The starting design is a 124-residue nanobody set against a largely helical surface of its target, the Tetracyclin repressor-like C-terminal domain-containing protein from Streptomyces tubercidicus.

Target sequence: MAVALHRYAEGIITVSRRWPVDLRQVQDEAASGRLRRLIEQLDAFMTRAVREGAVRPGLPDGWARSLLVHLTHIASHEMPELTPAQGADMVAQSLFTGVAPT

Starting nanobody: QVQLQESGGGLVQAGGSLRLSCAASEHTSSILEVGWFRQAPGKEREFVAAIKWSGGTTYYADSVKGRFTISRDNAKRTQYLQMSSLKPEDTAVYYCAALVRESYSGYYYPYIYWGQGTQVTVSS

Structure prediction before any mutation:
């Protein structure tokens, strides 16, 4: 479970950071398609995780998915010092363990 | 989801003109920028021109500056490329593109939609 999430999050962070802000900067015409597919894979993973009981019951609908989306955004755009792999680690740790000391 | 349809390509003599059009399907996503790329046989696809959807700022590749003019009609969701003083080097398949702010399950991301391409052939 965590390995698949890490792979998809790392891919999203990698592609999102290199995504151009305008058309004249596009060098990888397939990149937006790859980004969409990675997002779809991450969403399908969360759908399975909820169905299979990896997410505790009693959360508002879509809560875990929304956390994952926003954590991935933080790693992609707000923490440039992290490598994509390090960002994916932080996303997975924050989602499954939180930020409190254990 | 946005679908793009090019029209206006064809065969033209050097020094001539063509106008390409690209219409976007009705959609809920925010178009940020529209533009054109081209690909000649044996070459990589290259940027030609773009126009920001809001504000109308334009960009051109150096090879087409002064000869090509891009415009858009936001109400019709259509962009246009007026090509003048055409050269044999302009021969290519021309692709329209739209940079869109998409969303999926609450995640917002930039996405590029591509047309199928229209052939422009400039004879010497």
């Amino acid at each position: 479970m965590a390995v698949a999430l890490h792979r998809y999050a790392e891919g999203i962070i990698t592609v999102s950071r290199r995504w151009p802000v305008d058309l004249r900067q596009v060098q990888d015409e397939a990149a937006s398609g790859r980004l969409r597919r990675l997002i779809e894979q991450l969403d399908a993973f969360m759908t399975r995780a909820v169905r299979e009981g990896a997410v505790r019951p009693g959360l508002p609908d879509g809560w875990a998915r929304s956390l994952l989306v926003h954590l991935t955004h933080i790693a992609s755009h707000e923490m440039p010092e992290l490598t994509p792999a390090q960002g994916a680690d932080m996303v997975a740790q924050s989602l499954f363990t939180g930020v409190a000391p254990t | 989801q946005v679908q793009l349809q090019e029209s206006g390509g064809g065969l033209v003599q050097a020094g001539g003109s063509l106008r390409l059009s690209c219409a976007a399907s009705e959609h809920t996503s925010s178009i940020l920028e529209v533009g054109w790329f081209r690909q000649a046989p044996g070459k990589e696809r290259e940027f030609v021109a773009a126009i920001k959807w809001s504000g109308g700022t334009t960009y051109y590749a150096d090879s087409v500056k002064g000869r090509f003019t891009i415009s858009r009609d936001n109400a019709k969701r259509t962009q246009y490329l007026q090509m003048s003083s055409l050269k044999p080097e302009d021969t290519a398949v021309y692709y329209c593109a739209a940079l869109v702010r998409e969303s999926y399950s609450g995640y917002y991301y930039p996405y590029i939609y591509w047309g199928q391409g229209t052939q422009v052939t400039v004879s010497s």

Residues are numbered sequentially along each chain, not by an antibody scheme. The binder's long CDR3 loop lies across the target helix bearing Ser32, Arg36, Ile39 and Asp43, presenting Tyr104, Tyr107, Tyr109 and Tyr111. Nearby, target Leu23 nestles among binder Glu33, Phe37, Phe47, Ala50, Ala97, Leu99 and Ile112.

All structures and binding effects here are computed, not measured. Each mutant is made from, and compared with, the baseline, meaning the best design so far.

## Mutant 1: Y111W

Which tag fits Y111W: better, worse or tie?

Result: Better, by prediction, and it becomes the baseline. In CDR3, Tyr111 rests against target Ser32, Gly33 and Arg36. Tryptophan gives up Gly33 but reaches Leu35 and Ile39, so its larger ring probably covers more of this hydrophobic patch. Its neighbours adjust: binder Tyr104 gains a hydrogen bond to target Glu40, and binder Tyr109 switches its hydrogen bond from target Arg36 to Ser16.

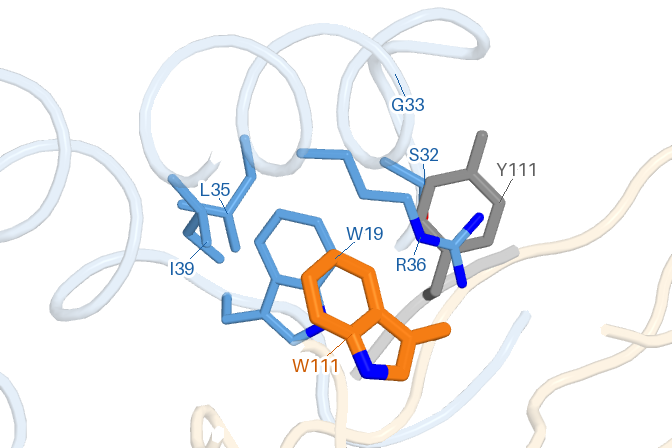
Y111W, with the old side chain gray, the new one orange, and target residues including Ser32, Leu35, Arg36 and Ile39 blue. Each close-up shows one of several predicted models, with close polar atoms joined by dashes; only those that persist from model to model count as bonds in the text.

## Mutant 2: Y104I

If we swap in Y104I, does the binder hold the target any differently?

Result: Yes, its predicted hold loosens. In CDR3, Tyr104 lies against target Arg36, Ile39 and Glu40 and hydrogen-bonds to Glu40. Isoleucine, shorter and without a hydroxyl, only grazes Arg36 and Ile39, suggesting that hydrophobicity alone is not enough here. Tyr104 stays.

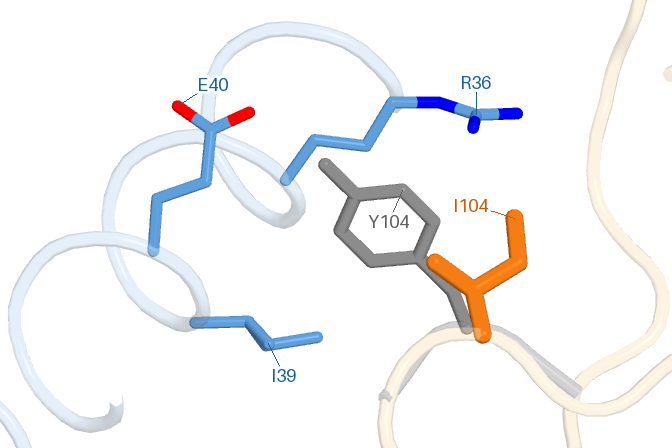
Y104I beside target Arg36, Ile39 and Glu40.

## Mutant 3: K52T+Y104F+P110I

Is K52T+Y104F+P110I a better, worse or equivalent binder?

Result: A far worse binder in the prediction, with no reliable placement on the target. In the baseline, CDR2's Lys52 brushes target Val21 and Asp22, while CDR3's Pro110 sits against target Trp19 and makes a backbone hydrogen bond to it. Losing proline's rigidity or the binder's Tyr104 hydroxyl could matter, but the changes cannot be judged separately. None is kept.

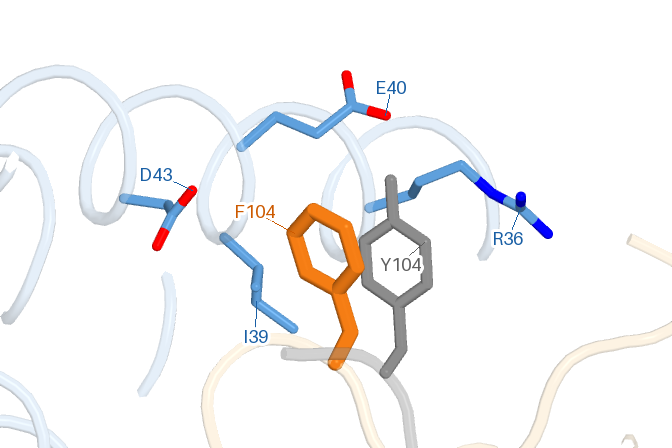
The Y104F change near target Arg36, Ile39, Glu40 and Asp43.

## Mutant 4: Y107P

Does Y107P make this a weaker binder?

Result: Yes, it is predicted to be much weaker and is dropped. The CDR3 ring of Tyr107 fits among target Ile12, Ile39, Val69 and Thr72. With proline, no dependable bound arrangement emerges. Proline removes the aromatic ring and restricts the backbone, and either effect could unseat the loop.

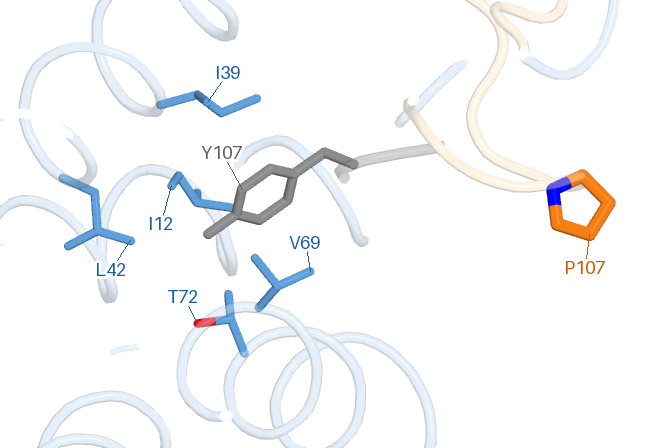
Y107P laid onto the baseline pose, with target Ile12, Ile39, Val69 and Thr72.

## Mutant 5: Y104G

Would you tag Y104G as better, worse or a tie?

Result: Worse, by a large computed margin, so the baseline stands. Glycine leaves no side chain to meet target Arg36, Ile39 or Glu40, and the binder's position becomes uncertain. The penalty exceeds isoleucine's, perhaps because glycine also makes CDR3 more flexible.

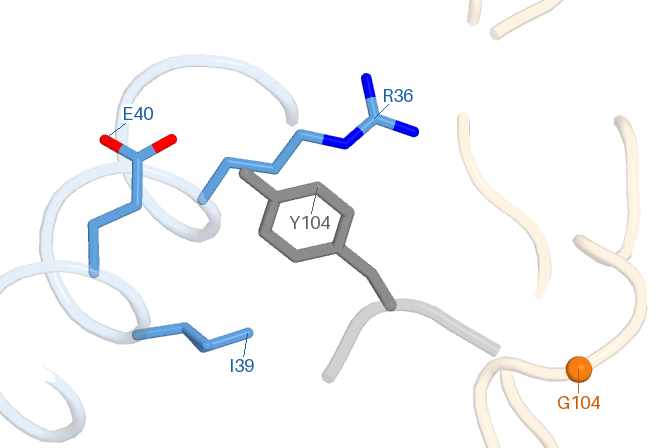
Y104G laid onto the baseline pose, with target Arg36, Ile39 and Glu40.

## Mutant 6: S105K

Does swapping in S105K alter the binder's hold?

Result: Yes, it is predicted to hold better, and S105K joins the baseline. In CDR3, Ser105 hydrogen-bonds to target Asp43. Lysine makes a salt bridge there instead and lies against target Ile39 and Asp43. A long carbon chain with a positive tip seems well suited to an acid beside a hydrophobic patch.

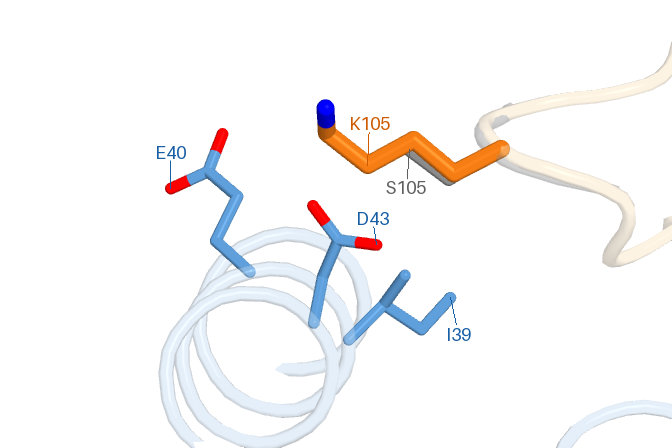
S105K beside target Ile39, Glu40 and Asp43.

## Mutant 7: L99T

How does L99T rate: better binder, worse binder or equivalent?

Result: A much worse binder, as modelled, so Leu99 stays. This leucine, near the start of CDR3, presses against target Asp22 and Leu23. The mutant has no trustworthy bound pose to inspect, but the smaller, more polar threonine probably leaves the pocket around target Leu23 incomplete.

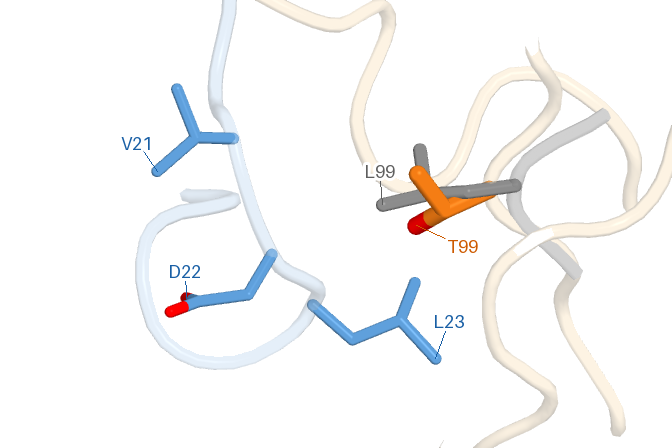
L99T laid onto the baseline pose, with target Val21, Asp22 and Leu23.

## Mutant 8: Y59L+Y107I+P110Y

Does Y59L+Y107I+P110Y weaken binding?

Result: Yes, predicted binding is far weaker, and the set is discarded. In the baseline, CDR2's Tyr59 leans on target Arg24, binder Tyr107 covers target Ile39, Val69 and Thr72, and binder Pro110 meets target Trp19. The mutant alters the shape at all these sites and cannot be placed with confidence, so no single change can be blamed.

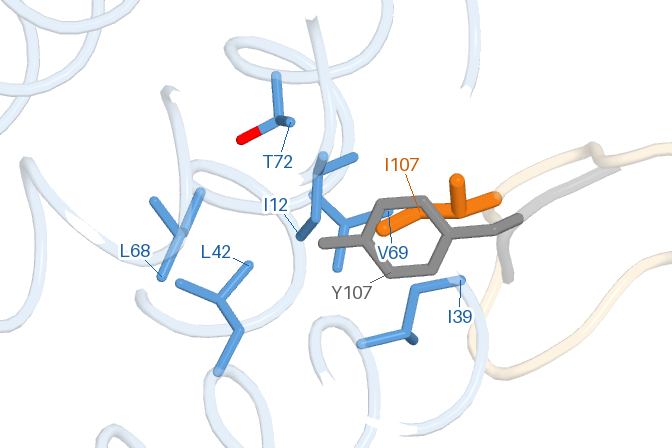
The Y107I change among target Ile12, Ile39, Leu42, Leu68, Val69 and Thr72.

## Mutant 9: G55S+Y108V+I112V

Better, worse or tie: which describes G55S+Y108V+I112V?

Result: Better, by computation, and all three changes enter the baseline. Neither position 55 in CDR2 nor 108 in CDR3 touches the target steadily, before or after. Binder Val112 keeps the backbone hydrogen bond to target Ser32 but loses isoleucine's packing against Trp19 and Val26. The salt bridge from binder Glu102 to target Arg36 also goes. These contacts do not explain the gain.

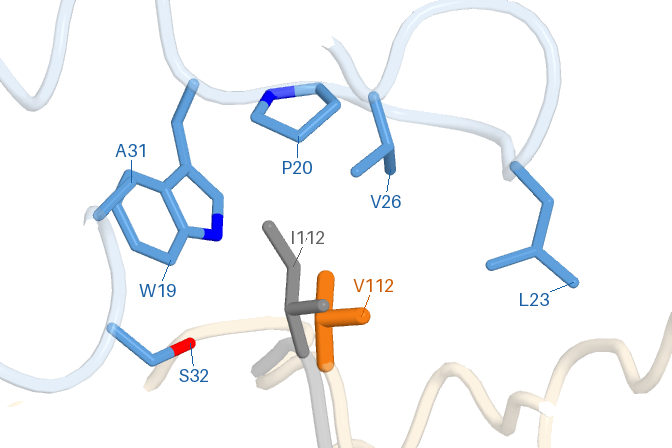
The I112V change near target Trp19, Leu23, Val26 and Ser32.

## Mutant 10: P110L

With P110L swapped in, is the binder's grip any different?

Result: Yes, the modelled grip is far weaker, so Pro110 stays. Leucine preserves the packing and backbone hydrogen bond with target Trp19 and even reaches Val21. However, neighbouring binder Tyr109 loses its contacts with target Ser16 and Trp19. Proline may therefore serve to shape CDR3 and aim that tyrosine.

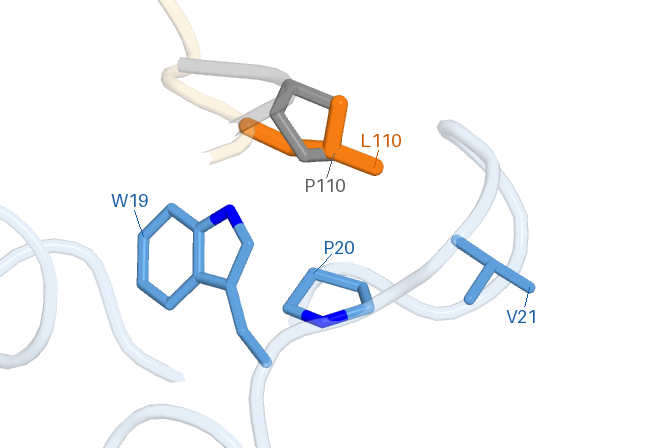
P110L beside target Trp19, Pro20 and Val21.

## Mutant 11: K105Y+Y107I+Y109W

Does K105Y+Y107I+Y109W give a better, worse or equivalent binder?

Result: A far worse binder is predicted, and the baseline stands. Binder Tyr105 offers target Asp43 a hydrogen bond in place of a salt bridge. Binder Ile107 leaves target Ile39 and Thr72 for His70 and His73, and binder Trp109 lacks tyrosine's hydrogen bond to target Ser16. Binder Tyr104 also lets go of target Arg36 and Glu40, suggesting that the changes together displace CDR3.

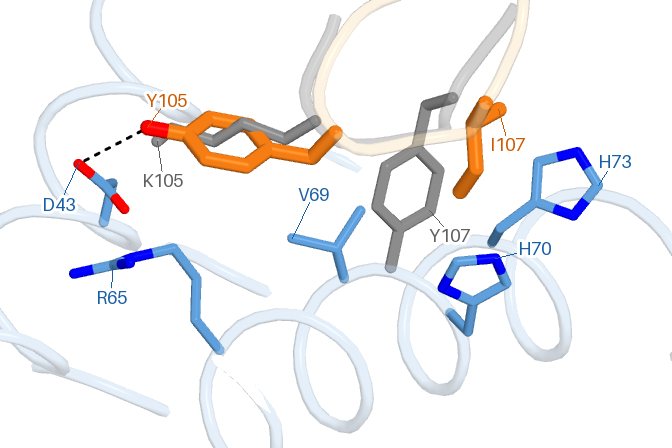
K105Y+Y107I, with the old binder laid onto the new pose, near target Asp43, Arg65, Val69, His70 and His73.

## Mutant 12: K105A

Is the binder weaker with K105A?

Result: Yes, weaker binding is expected, and Lys105 stays. In the baseline, this lysine packs against target Ile39, pairs with Asp43 and makes a backbone hydrogen bond to Arg65. Alanine only skims target Ile39 and Val69, so the cost probably reflects lost charge and reach.

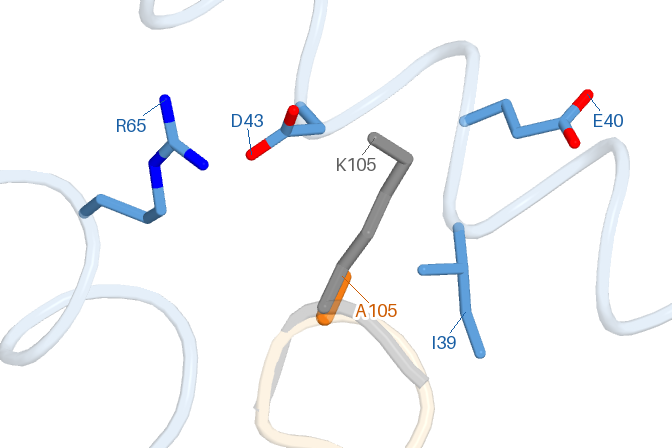
K105A near target Ile39, Glu40, Asp43 and Arg65.

## Mutant 13: Y59L+Y107D+V112P

Which label suits Y59L+Y107D+V112P: better, worse or tie?

Result: Worse, with a large predicted loss, and nothing is carried forward. Binder Leu59 still meets target Arg24, but binder Asp107 makes only glancing contact with target Ile39 and Arg65, its charge a likely mismatch for tyrosine's mostly nonpolar site. Binder Pro112 has no backbone NH, and the hydrogen bond to target Ser32 disappears. Each change's share of the loss is unknown.

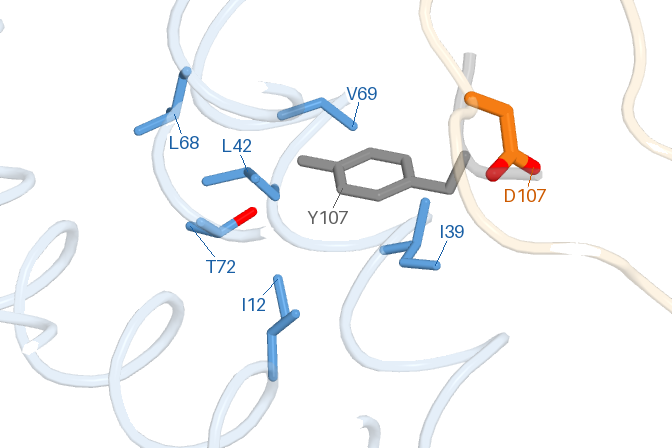
The Y107D change among target Ile12, Ile39, Leu42, Leu68, Val69 and Thr72.

## Mutant 14: E33Y+Y109A+W111F

If we introduce E33Y+Y109A+W111F, does the hold change?

Result: Yes, the computed hold weakens greatly, and the baseline is retained. In CDR1, Tyr33 stays against target Asp22 and Leu23 but lacks glutamate's hydrogen bond to the Leu23 backbone. Binder Ala109 loses target Ser16 and Trp19 and scarcely reaches Leu35, while binder Phe111 retains only target Leu35 and Arg36. Thinner packing and lost hydrogen bonds may both contribute.

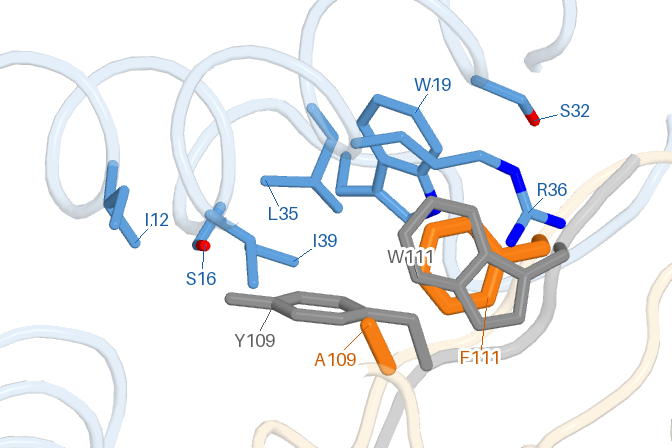
Y109A+W111F near target Ser16, Trp19, Leu35, Arg36 and Ile39.

## Mutant 15: K105N+Y107W+Y113V

How would you evaluate K105N+Y107W+Y113V: better, worse or equivalent?

Result: A worse binder by prediction, so it is set aside. Binder Trp107 extends the packing to target Ile12, Leu42 and Leu68 and hydrogen-bonds to Asp43. Yet binder Asn105 reduces the Asp43 salt bridge to a hydrogen bond, and Val113, at the end of CDR3, loses tyrosine's hydrogen bond to target Arg36. These losses may outweigh the added packing, though tryptophan's own effect is not isolated.

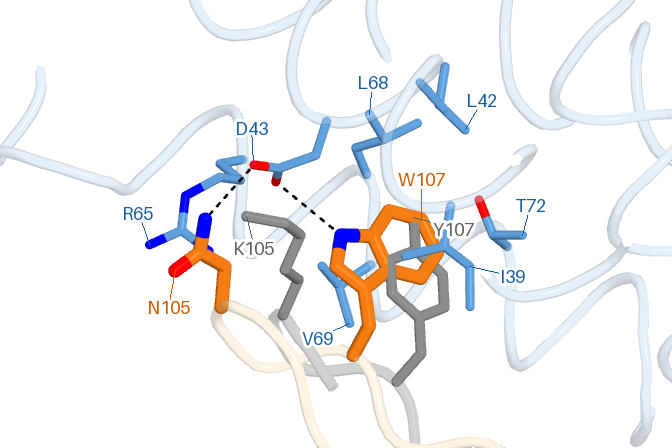
K105N+Y107W near target Ile39, Leu42, Asp43, Leu68 and Val69.

## Mutant 16: K105S

Does K105S leave the binder weaker?

Result: Yes, it is modelled as weaker, and Lys105 remains. Restoring the original serine leaves just a hydrogen bond to target Asp43, without the salt bridge or the contacts with Ile39 and Arg65. This supports the inference that lysine's length and charge suit the site.

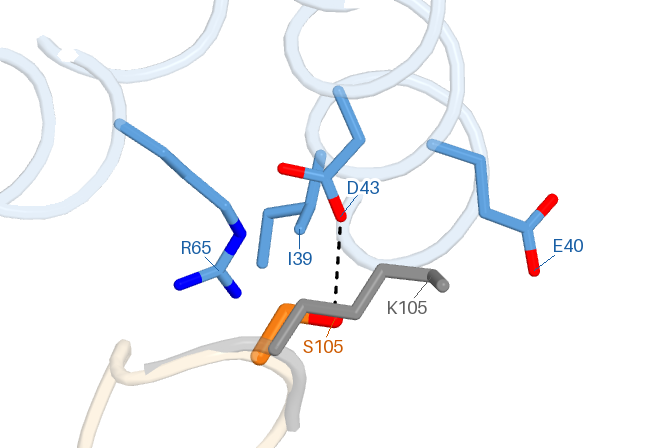
K105S beside target Ile39, Glu40, Asp43 and Arg65.

## Mutant 17: Y59F

Is Y59F better, worse or a tie?

Result: A predicted tie, so the baseline keeps Tyr59. Either ring at this CDR2 position rests against target Arg24, which suggests that the hydroxyl adds little here.

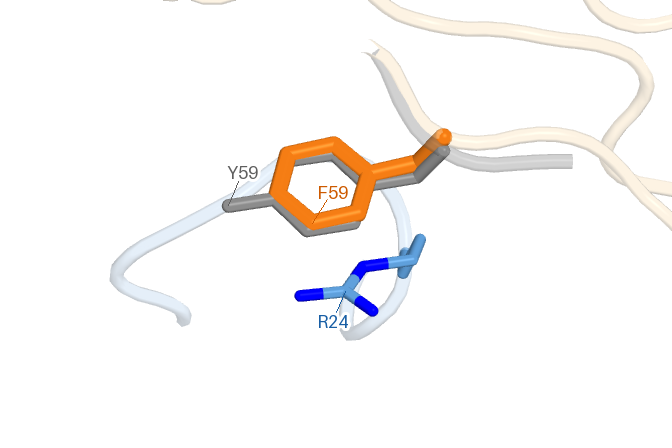
Y59F beside target Arg24.

## Mutant 18: Y107F

If we swap in Y107F, does the binder hold on any differently?

Result: Yes, its predicted hold is far weaker, and Tyr107 stays. Phenylalanine keeps the packing with target Ile39, Val69 and Thr72 and adds Ile12 and Leu42, so the contacts do not account for the loss. The tyrosine hydroxyl appears to matter, although it shows no steady hydrogen bond to the target.

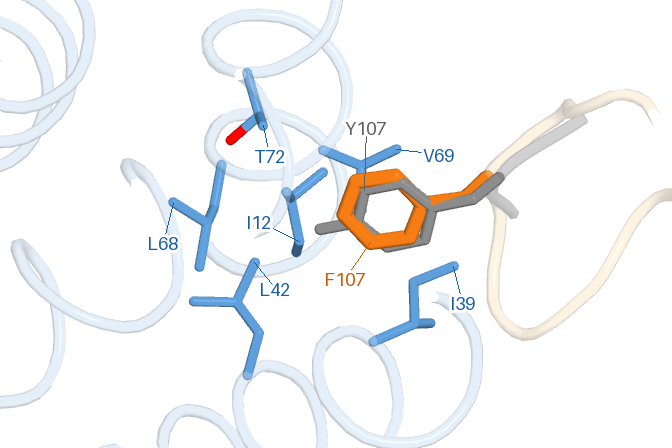
Y107F among target Ile12, Ile39, Leu42, Leu68, Val69 and Thr72.

## The best design

Mutant 9 is the best overall. It carries G55S+S105K+Y108V+Y111W+I112V and is predicted to bind far better than the starting design, with a confidently modelled interface.

Final sequence: QVQLQESGGGLVQAGGSLRLSCAASEHTSSILEVGWFRQAPGKEREFVAAIKWSSGTTYYADSVKGRFTISRDNAKRTQYLQMSSLKPEDTAVYYCAALVRESYKGYVYPWVYWGQGTQVTVSS

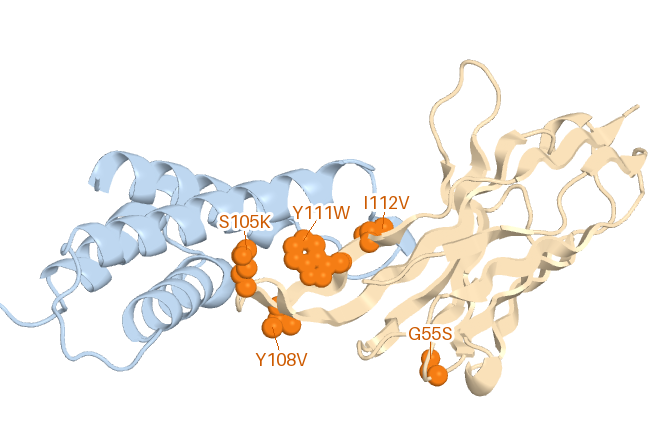
The final complex, with the target pale blue, the binder pale orange and the side chains that differ from the start as orange spheres.

## What this target wants

The predictions favor a CDR3 that covers the helical surface around target Ile39 with large side chains. On the binder, that means Trp111 against target Leu35 and Ile39, Tyr104 reaching target Glu40, Tyr107 over target Val69 and Thr72, and a long, positive Lys105 paired with target Asp43. Binder Pro110 is favored beside target Trp19, and hydrophobic Leu99 in the pocket around target Leu23.

Binder Glu33, Tyr109, Tyr113 and the backbone at 112 supply hydrogen bonds that look worth keeping, though these positions change only in combination with others. Binder position 59 accepts tyrosine or phenylalanine.

The predictions disfavor isoleucine or glycine at 104, short neutral residues at 105, threonine at 99, leucine at 110, and proline or even phenylalanine at 107. Extra hydrophobic contact does not by itself ensure better predicted binding.